Editing an antibody Fv against a DUF551 domain-containing protein

The target was a DUF551 domain-containing protein: MNKILTFHSNNEKPKTDCKNKIALLYNPCDGYHLAEWISFNDNDEFEGFYSFKGNRFSDNFYTLWAILPDFLEN

The starting Fv, numbered sequentially along each chain, was: VH: EVQLVESGGGLVQPGGSLRLSCAASGYNIPYYGQNWVRQAPGKGLEWVGMIYLSTKIERYNQKFKDRFTISVDKSKNTLYLQMNSLRAEDTAVYYCARSPSGLIFSFLKYWGQGTLVTVSS VL: DIQMTQSPSSLSASVGDRVTITCRASKTIDGPLAWYQQKPGKAPKLLIYSALFLQSGVPSRFSGSGSGTDFTLTISSLQPEDFATYYCQQALYYYNTFGQGTKVEIK

Predicted complex (target, then binder):
């Protein structure tokens, strides 16, 4: 089965079903970046995409984002 | 509602062993980082270690030289701290605390009430 | 090994004073710092995550700042209920170190 990667505009915020999933961010000048969907608040609202060093990507850094498929299978 | 309740503290002789329990409710232990933090009387907080089953991460403060082991019983949703070769300086209140899910942050939003371990002859 | 050093170790202040507590990392750290408040006989309470963001239900008089090696917790107008010990923590899964604490006493 093929997996399709759907890119969204940075004007569209990810839904709560993306919590803690890995995202692929696209910057036209700087290329692709891996990030994690992060929520800090009690109602699991999207706070931002964070690098694995803990730095937040600004909302204007990337123009497109996609949620990577889950590859935790054996 | 997330709750953490420690038990198993008490008086123990130097060189002895003790197992602390932390009963968790309101969430499933494997999906969050589970931490032990201790505080000697009149002293600051000291991280003991953590286990995060779904990501297969286990980390310990090296100060304890493998004397302390963290484990989980998933069927009871309970975290354990096994402490061996106890010393007087291990006298402390021991807290369990939960980190968020995910791979990056380990903030400790949820804490138990603590259980006192006293190591004295 | 990264050490977190808090300054001062204790302070006394009056209600209404602006209080500043500093936390210094022994190496430049990426990402967030957490601040905790602990009252006698109680477990610590998370105040600030990601160095700058207040935990839900924390009064707006608390604020965090800083990056790199130097981080600050500020209480803009000290209240009687703010008598407590405050701890910083590097809050990443790879580095879990608390500062030694700062005791705030109200005159």
């Amino acid at each position: 089965m093929n997996k399709i990667l759907t890119f969204h505009s940075n004007n569209e915020k990810p839904k709560t079903d993306c919590k803690n999933k890995i995202a692929l961010l696209y910057n036209p000048c700087d290329g692709y970046h891996l990030a994690e969907w992060i929520s800090f608040n009690d109602n699991d609202e999207f706070e931002g995409f964070y690098s694995f060093k803990g730095n937040r990507f600004s909302d204007n850094f990337y123009t497109l984002w996609a949620i990577l498929p889950d590859f935790l299978e054996n | 509602e997330v709750q953490l309740v420690e038990s198993g503290g008490g008086l123990v002789q130097p060189g002895g062993s003790l197992r602390l329990s932390c009963a968790a409710s309101g969430y499933n232990i494997p999906y969050y980082g589970q931490n032990w933090v201790r505080q000697a009387p009149g002293k600051g907080l000291e991280w003991v270690g953590m286990i995060y089953l779904s990501t297969k991460i286990e980390r310990y403060n090296q100060k304890f030289k493998d004397r302390f082991t963290i484990s989980v019983d998933k069927s009871k949703n309970t975290l354990y701290l096994q402490m061996n070769s106890l010393r007087a300086e291990d006298t402390a209140v021991y807290y369990c605390a939960r980190s968020p899910s995910g791979l990056i942050f380990s903030f400790l939003k949820y804490w138990g009430q603590g259980t006192l371990v006293t190591v004295s002859s | 090994d990264i050490q977190m050093t808090q300054s001062p170790s204790s302070l006394s202040a009056s209600v209404g004073d602006r209080v500043t507590i500093t936390c210094r990392a022994s190496k430049t750290i990426d990402g967030p710092l957490a601040w905790y408040q602990q009252k006698p006989g109680k477990a610590p309470k998370l105040l600030i995550y990601s160095a700058l963001f207040l935990q839900s239900g924390v009064p707006s008089r608390f604020s965090g700042s800083g990056s790199g090696t130097d981080f600050t917790l500020t209480i803009s107008s000290l209240q009687p209920e703010d008598f407590a010990t405050y701890y910083c923590q590097q809050a990443l899964y790879y580095y879990n170190t608390f500062g030694q604490g700062t005791k705030v006493e109200i005159k």

Nothing was measured at the bench; every structure and binding outcome here was a computed prediction.

1. The first mutant paired heavy-chain S101->N and I104->F. In the starting design, our initial reference, the serine hydrogen-bonded to target N20, and the isoleucine lay against target E36, Y50 and F52. Predicted binding after these edits was worse than the reference's. No reliable pose emerged to show why.

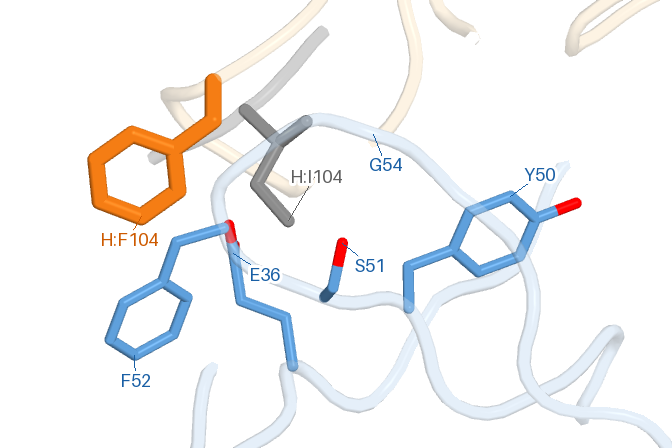
Heavy-chain I104->F, with the old side chain gray, the new one orange, and target residues including E36, Y50 and F52 blue. Throughout, dashed lines are the polar contacts of just the one model drawn; only those that persist from model to model count as bonds in the text.

2. Next came heavy-chain G102->A, L103->D and I104->V, all in CDR-H3. The glycine grazed target N20 and E36, the leucine and isoleucine both contacted target E36 and F52, and the isoleucine also reached Y50. So here was the deal: the mutant was predicted to bind worse. Its placement was uncertain, though an aspartate near target E36 might have been repelled.

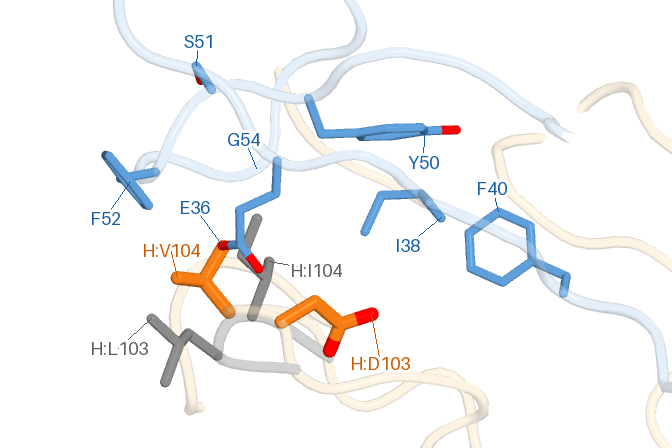
Heavy-chain I104->V and L103->D with target E36, Y50 and F52.

3. Heavy-chain I104->N put a polar amide where isoleucine met target Y50 and F52, while light-chain D30->S removed an acid resting against target K53. The takeaway: modelled binding deteriorated. No dependable pose resulted, so lost hydrophobic contact and lost charge attraction were only possible explanations.

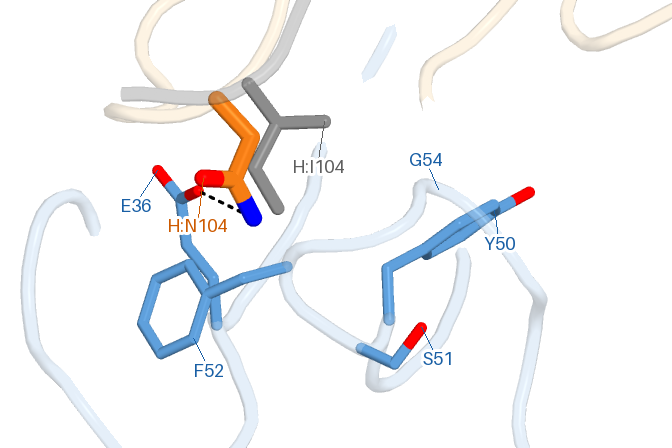
Heavy-chain I104->N with target E36, Y50 and F52.

4. Heavy-chain G102->R and light-chain S50->N enlarged two small residues. The glycine had brushed target N20 and E36, and the serine target Y50. The predicted call: worse. The mutant could not be placed confidently; perhaps the larger side chains lacked room.

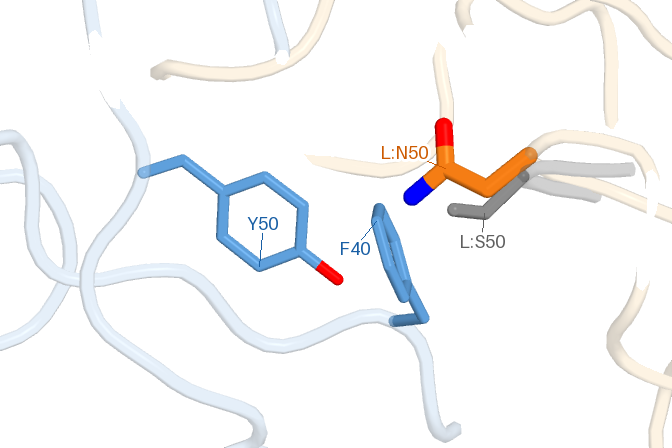
Light-chain S50->N, overlaid on the reference pose, with target F40 and Y50.

5. Heavy-chain T55->Y, in CDR-H2, came with light-chain Q55->F and L92->D. Only the leucine had touched the target, faintly, at K53 and G54. With these in place, the binder was predicted to far outperform the reference, and it became the new reference.

The pose shifted. Heavy-chain Y55 settled against target K21, I22, L68, P69 and D70, hydrogen-bonding to the backbone of I22 and L68. Heavy-chain P30 and Y31 reached target L72, and target N20 gained a hydrogen bond from the heavy-chain Y31 backbone while losing that from heavy-chain S101. Neither new light-chain residue made steady contact. Tyrosine's broad ring and hydroxyl offered a plausible explanation, but that edit was never tested alone.

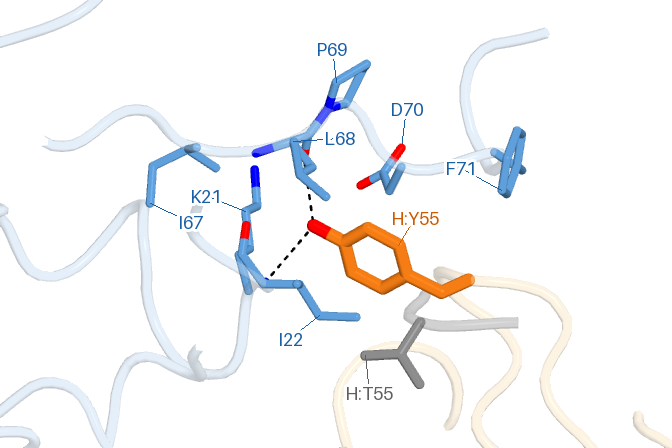
Heavy-chain T55->Y, the old binder overlaid on the new pose, with target K21, I22, L68, P69 and D70.

6. Heavy-chain L53->Y and Y55->W changed a leucine touching target L72 and the tyrosine just introduced beside target I22 and L68. Computed binding afterward was far worse than the reference's. There was no trustworthy pose, but both replacements were bulkier, and tryptophan lacked the hydroxyl that may have anchored the tyrosine.

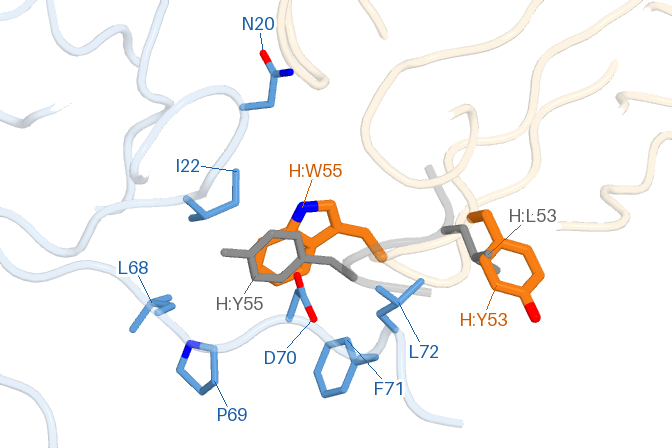
Heavy-chain Y55->W and L53->Y with target I22, L68 and L72.

7. This mutant combined heavy-chain Y31->D and I104->F. The tyrosine had contacted target N20 and L72; the isoleucine nestled among target E36, I38, Y50 and F52, its backbone hydrogen-bonded to E36. Here was the deal: much worse predicted binding. The new contacts were unresolved, though aspartate would presumably have made a poor partner for target L72.

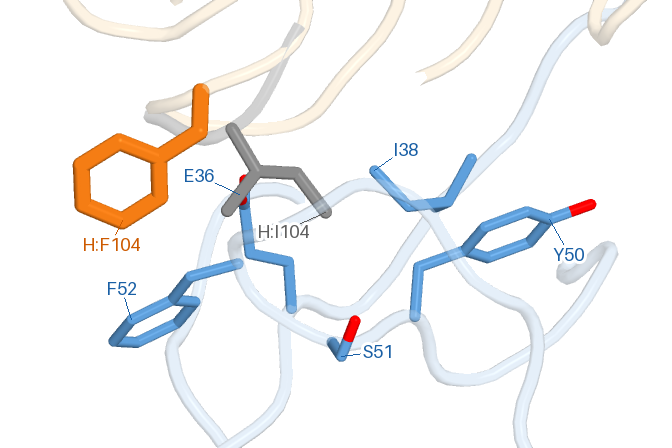
Heavy-chain I104->F with target E36, I38, Y50 and F52.

8. Heavy-chain I104->F and F105->L were joined by light-chain F53->N. Both heavy-chain residues had touched target I38 and Y50, the phenylalanine also covering target F40 and G54; light-chain F53 had no lasting contact. The takeaway: predicted binding declined. Both new heavy-chain residues lost target Y50, with F104 also losing target I38 and L105 target G54. Contacts elsewhere slipped too, including heavy-chain Y55 against target P69, suggesting that shape mattered beyond hydrophobicity.

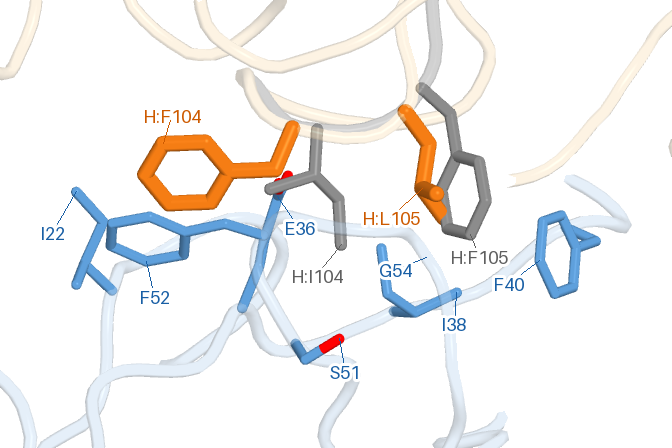
Heavy-chain I104->F and F105->L with target E36, I38, F40 and F52.

9. Heavy-chain I104->F, at that same hydrophobic patch, now accompanied light-chain P32->L and N96->L. The proline had skimmed target K53 and G54, and the asparagine had no steady partner. The computed call: far worse. Heavy-chain F104 kept the isoleucine's contacts and added target S51, while light-chain L32 pressed against target K53. However, heavy-chain Y32 traded target K19 for N20, heavy-chain Y55 lost target P69, and light-chain Y94 lost target F52. These mixed changes did not readily explain so large a drop.

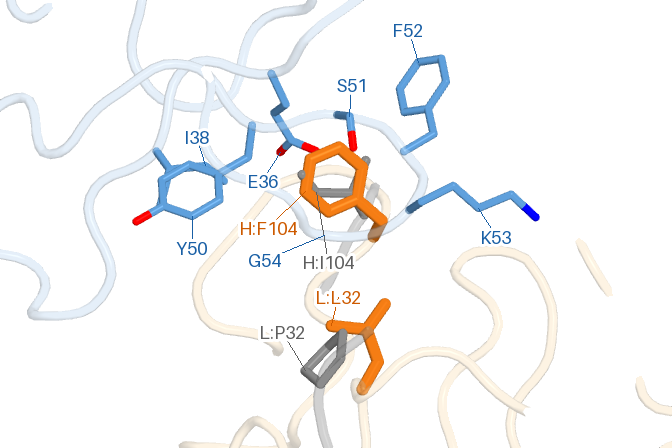
Heavy-chain I104->F and light-chain P32->L with target Y50, S51, F52 and K53.

10. Heavy-chain S101->R came with light-chain Y49->W and Y94->T. The serine had grazed target N20, E36 and I38; light-chain Y49 leaned on target F40, and light-chain Y94 on target F52 and K53. With these in place, the binder was predicted to fall far short of the reference. No convincing pose emerged, leaving crowding by arginine or tryptophan as a guess.

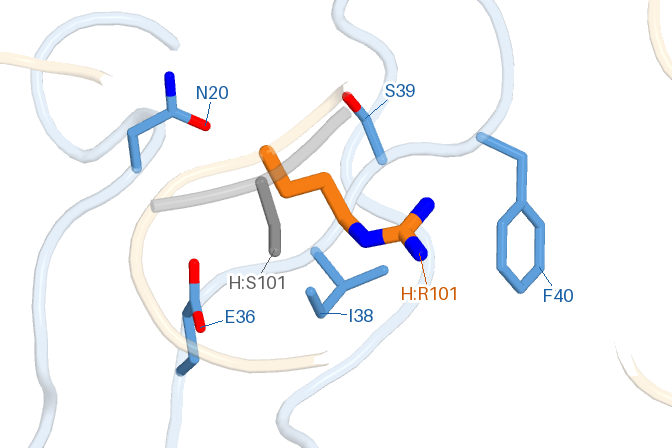
Heavy-chain S101->R with target N20, E36 and I38.

11. Next were heavy-chain Y52->H and S54->Y, plus light-chain Y94->E. The heavy-chain residues had hydrogen-bonded to the target backbone at N20 and F71, respectively, and the light-chain tyrosine lay against target F52 and K53. Modelled binding was far worse than the reference's. The pose was uncertain, but disturbing those hydrogen bonds could have contributed.

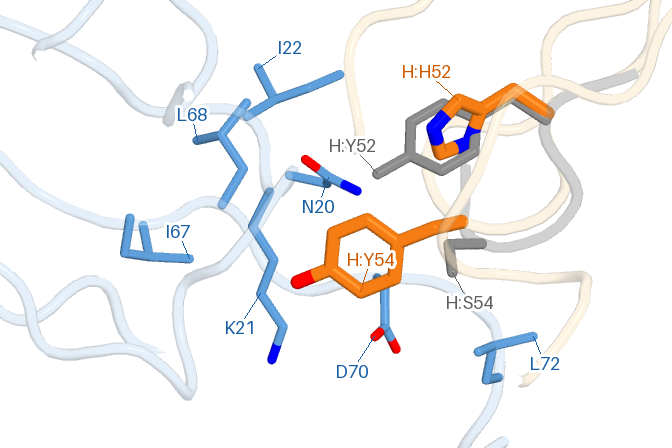
Heavy-chain S54->Y and Y52->H, overlaid on the reference pose, with target N20, D70 and L72.

12. Heavy-chain I104->F and F105->L appeared as a pair, replacing residues that spanned target E36, I38, F40, Y50, F52 and G54. The deal this time: the mutant was expected to bind far worse. It gave no reliable pose. Mutant 8 differed only by light-chain F53->N and suffered less, suggesting that edit helped in this background.

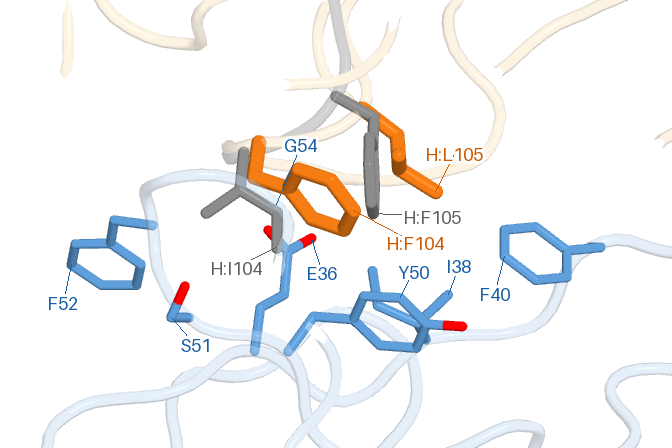
Heavy-chain I104->F and F105->L with target I38, F40, Y50 and F52.

13. Heavy-chain S101->N was paired with light-chain F53->N. The serine had only brushed target N20, E36 and I38, and the phenylalanine had no persistent contact. The takeaway: predicted binding improved, and this mutant became the reference. Heavy-chain N101 rested against target I38, and heavy-chain Y52 and P100 gained contacts with target N20, although light-chain D30 lost its salt bridge to target K53. A modestly larger polar residue may have seated CDR-H3 better, but either edit could have been responsible.

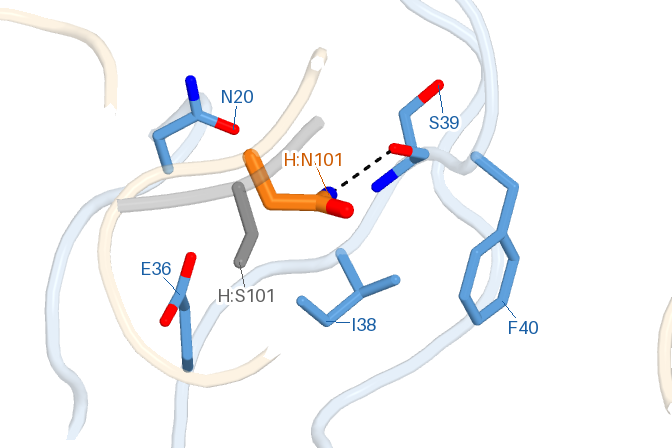
Heavy-chain S101->N with target N20, E36 and I38.

14. Heavy-chain K56->F and light-chain L52->M changed residues lying against target F71 and F40, respectively. With both in place, the binder roughly matched the reference in predicted binding, and neither edit was kept. The phenylalanine still touched target F71, the methionine lost target F40, and light-chain D30 regained contact with target K53. Small changes may have cancelled out.

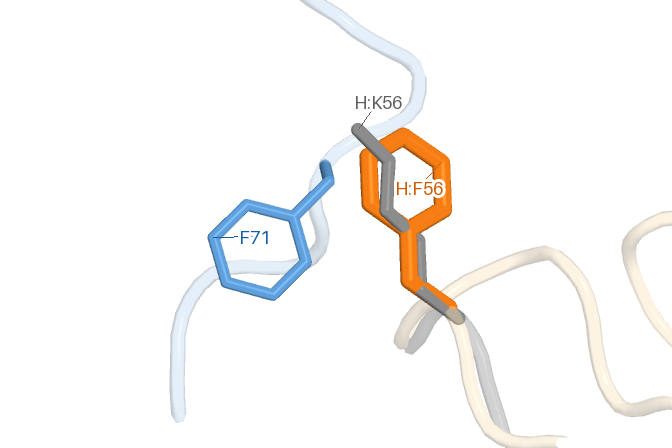
Heavy-chain K56->F with target F71.

15. Heavy-chain S54->Y joined heavy-chain I104->F and F105->L. The serine had shared a backbone hydrogen bond with target F71 and touched L72, while the others covered the patch around target I38 and Y50. The predicted call: far worse. The pose moved, the tyrosine met target N20 and D70 instead, and the edited CDR-H3 pair covered less of its patch. New contacts with target D42 and D44 apparently could not offset losses such as heavy-chain P30 and Y31 leaving target L72.

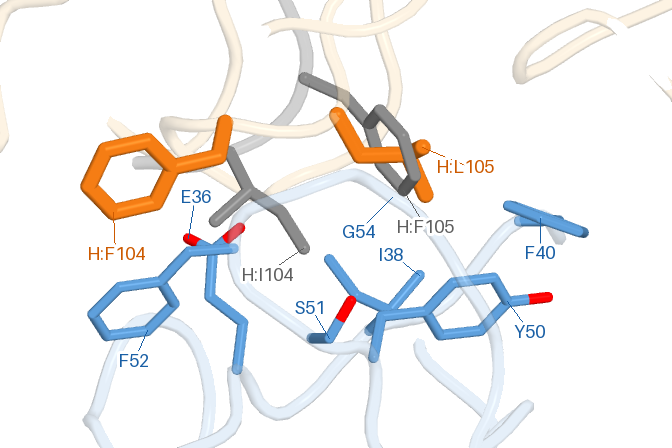
Heavy-chain F105->L and I104->F with target I38, F40, Y50 and F52.

The best design was mutant 13, carrying heavy-chain T55->Y and S101->N with light-chain F53->N, Q55->F and L92->D. It was predicted to bind far better than the start, with moderate confidence in its interface.

Its sequence was: VH: EVQLVESGGGLVQPGGSLRLSCAASGYNIPYYGQNWVRQAPGKGLEWVGMIYLSYKIERYNQKFKDRFTISVDKSKNTLYLQMNSLRAEDTAVYYCARSPNGLIFSFLKYWGQGTLVTVSS VL: DIQMTQSPSSLSASVGDRVTITCRASKTIDGPLAWYQQKPGKAPKLLIYSALNLFSGVPSRFSGSGSGTDFTLTISSLQPEDFATYYCQQADYYYNTFGQGTKVEIK

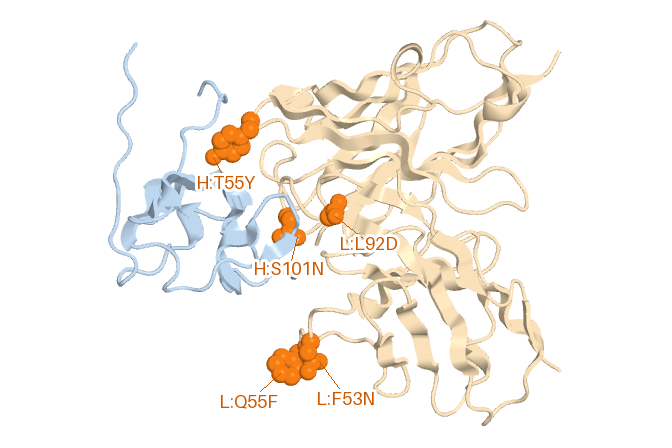
The final complex, with the target pale blue, the binder pale orange and side chains differing from the start as orange spheres.

So what did this target want? The predictions favored a tyrosine at heavy-chain 55, reaching the backbone of target I22 and L68, beside a small serine at heavy-chain 54. Heavy-chain Y31 and Y52 supplied hydrogen bonds to target N20. In CDR-H3, they favored branched I104 and aromatic F105 over target I38, F40, Y50 and F52, with the loop's backbone bonded to target E36 and a compact polar residue at heavy-chain 101.

The predictions argued against added bulk at heavy-chain 53, 54 or 102, tryptophan at heavy-chain 55, and new charges at heavy-chain 101 to 103. Every mutant replacing heavy-chain I104 also fared worse. Because those edits always had company, these were warnings about combinations rather than verdicts on single residues.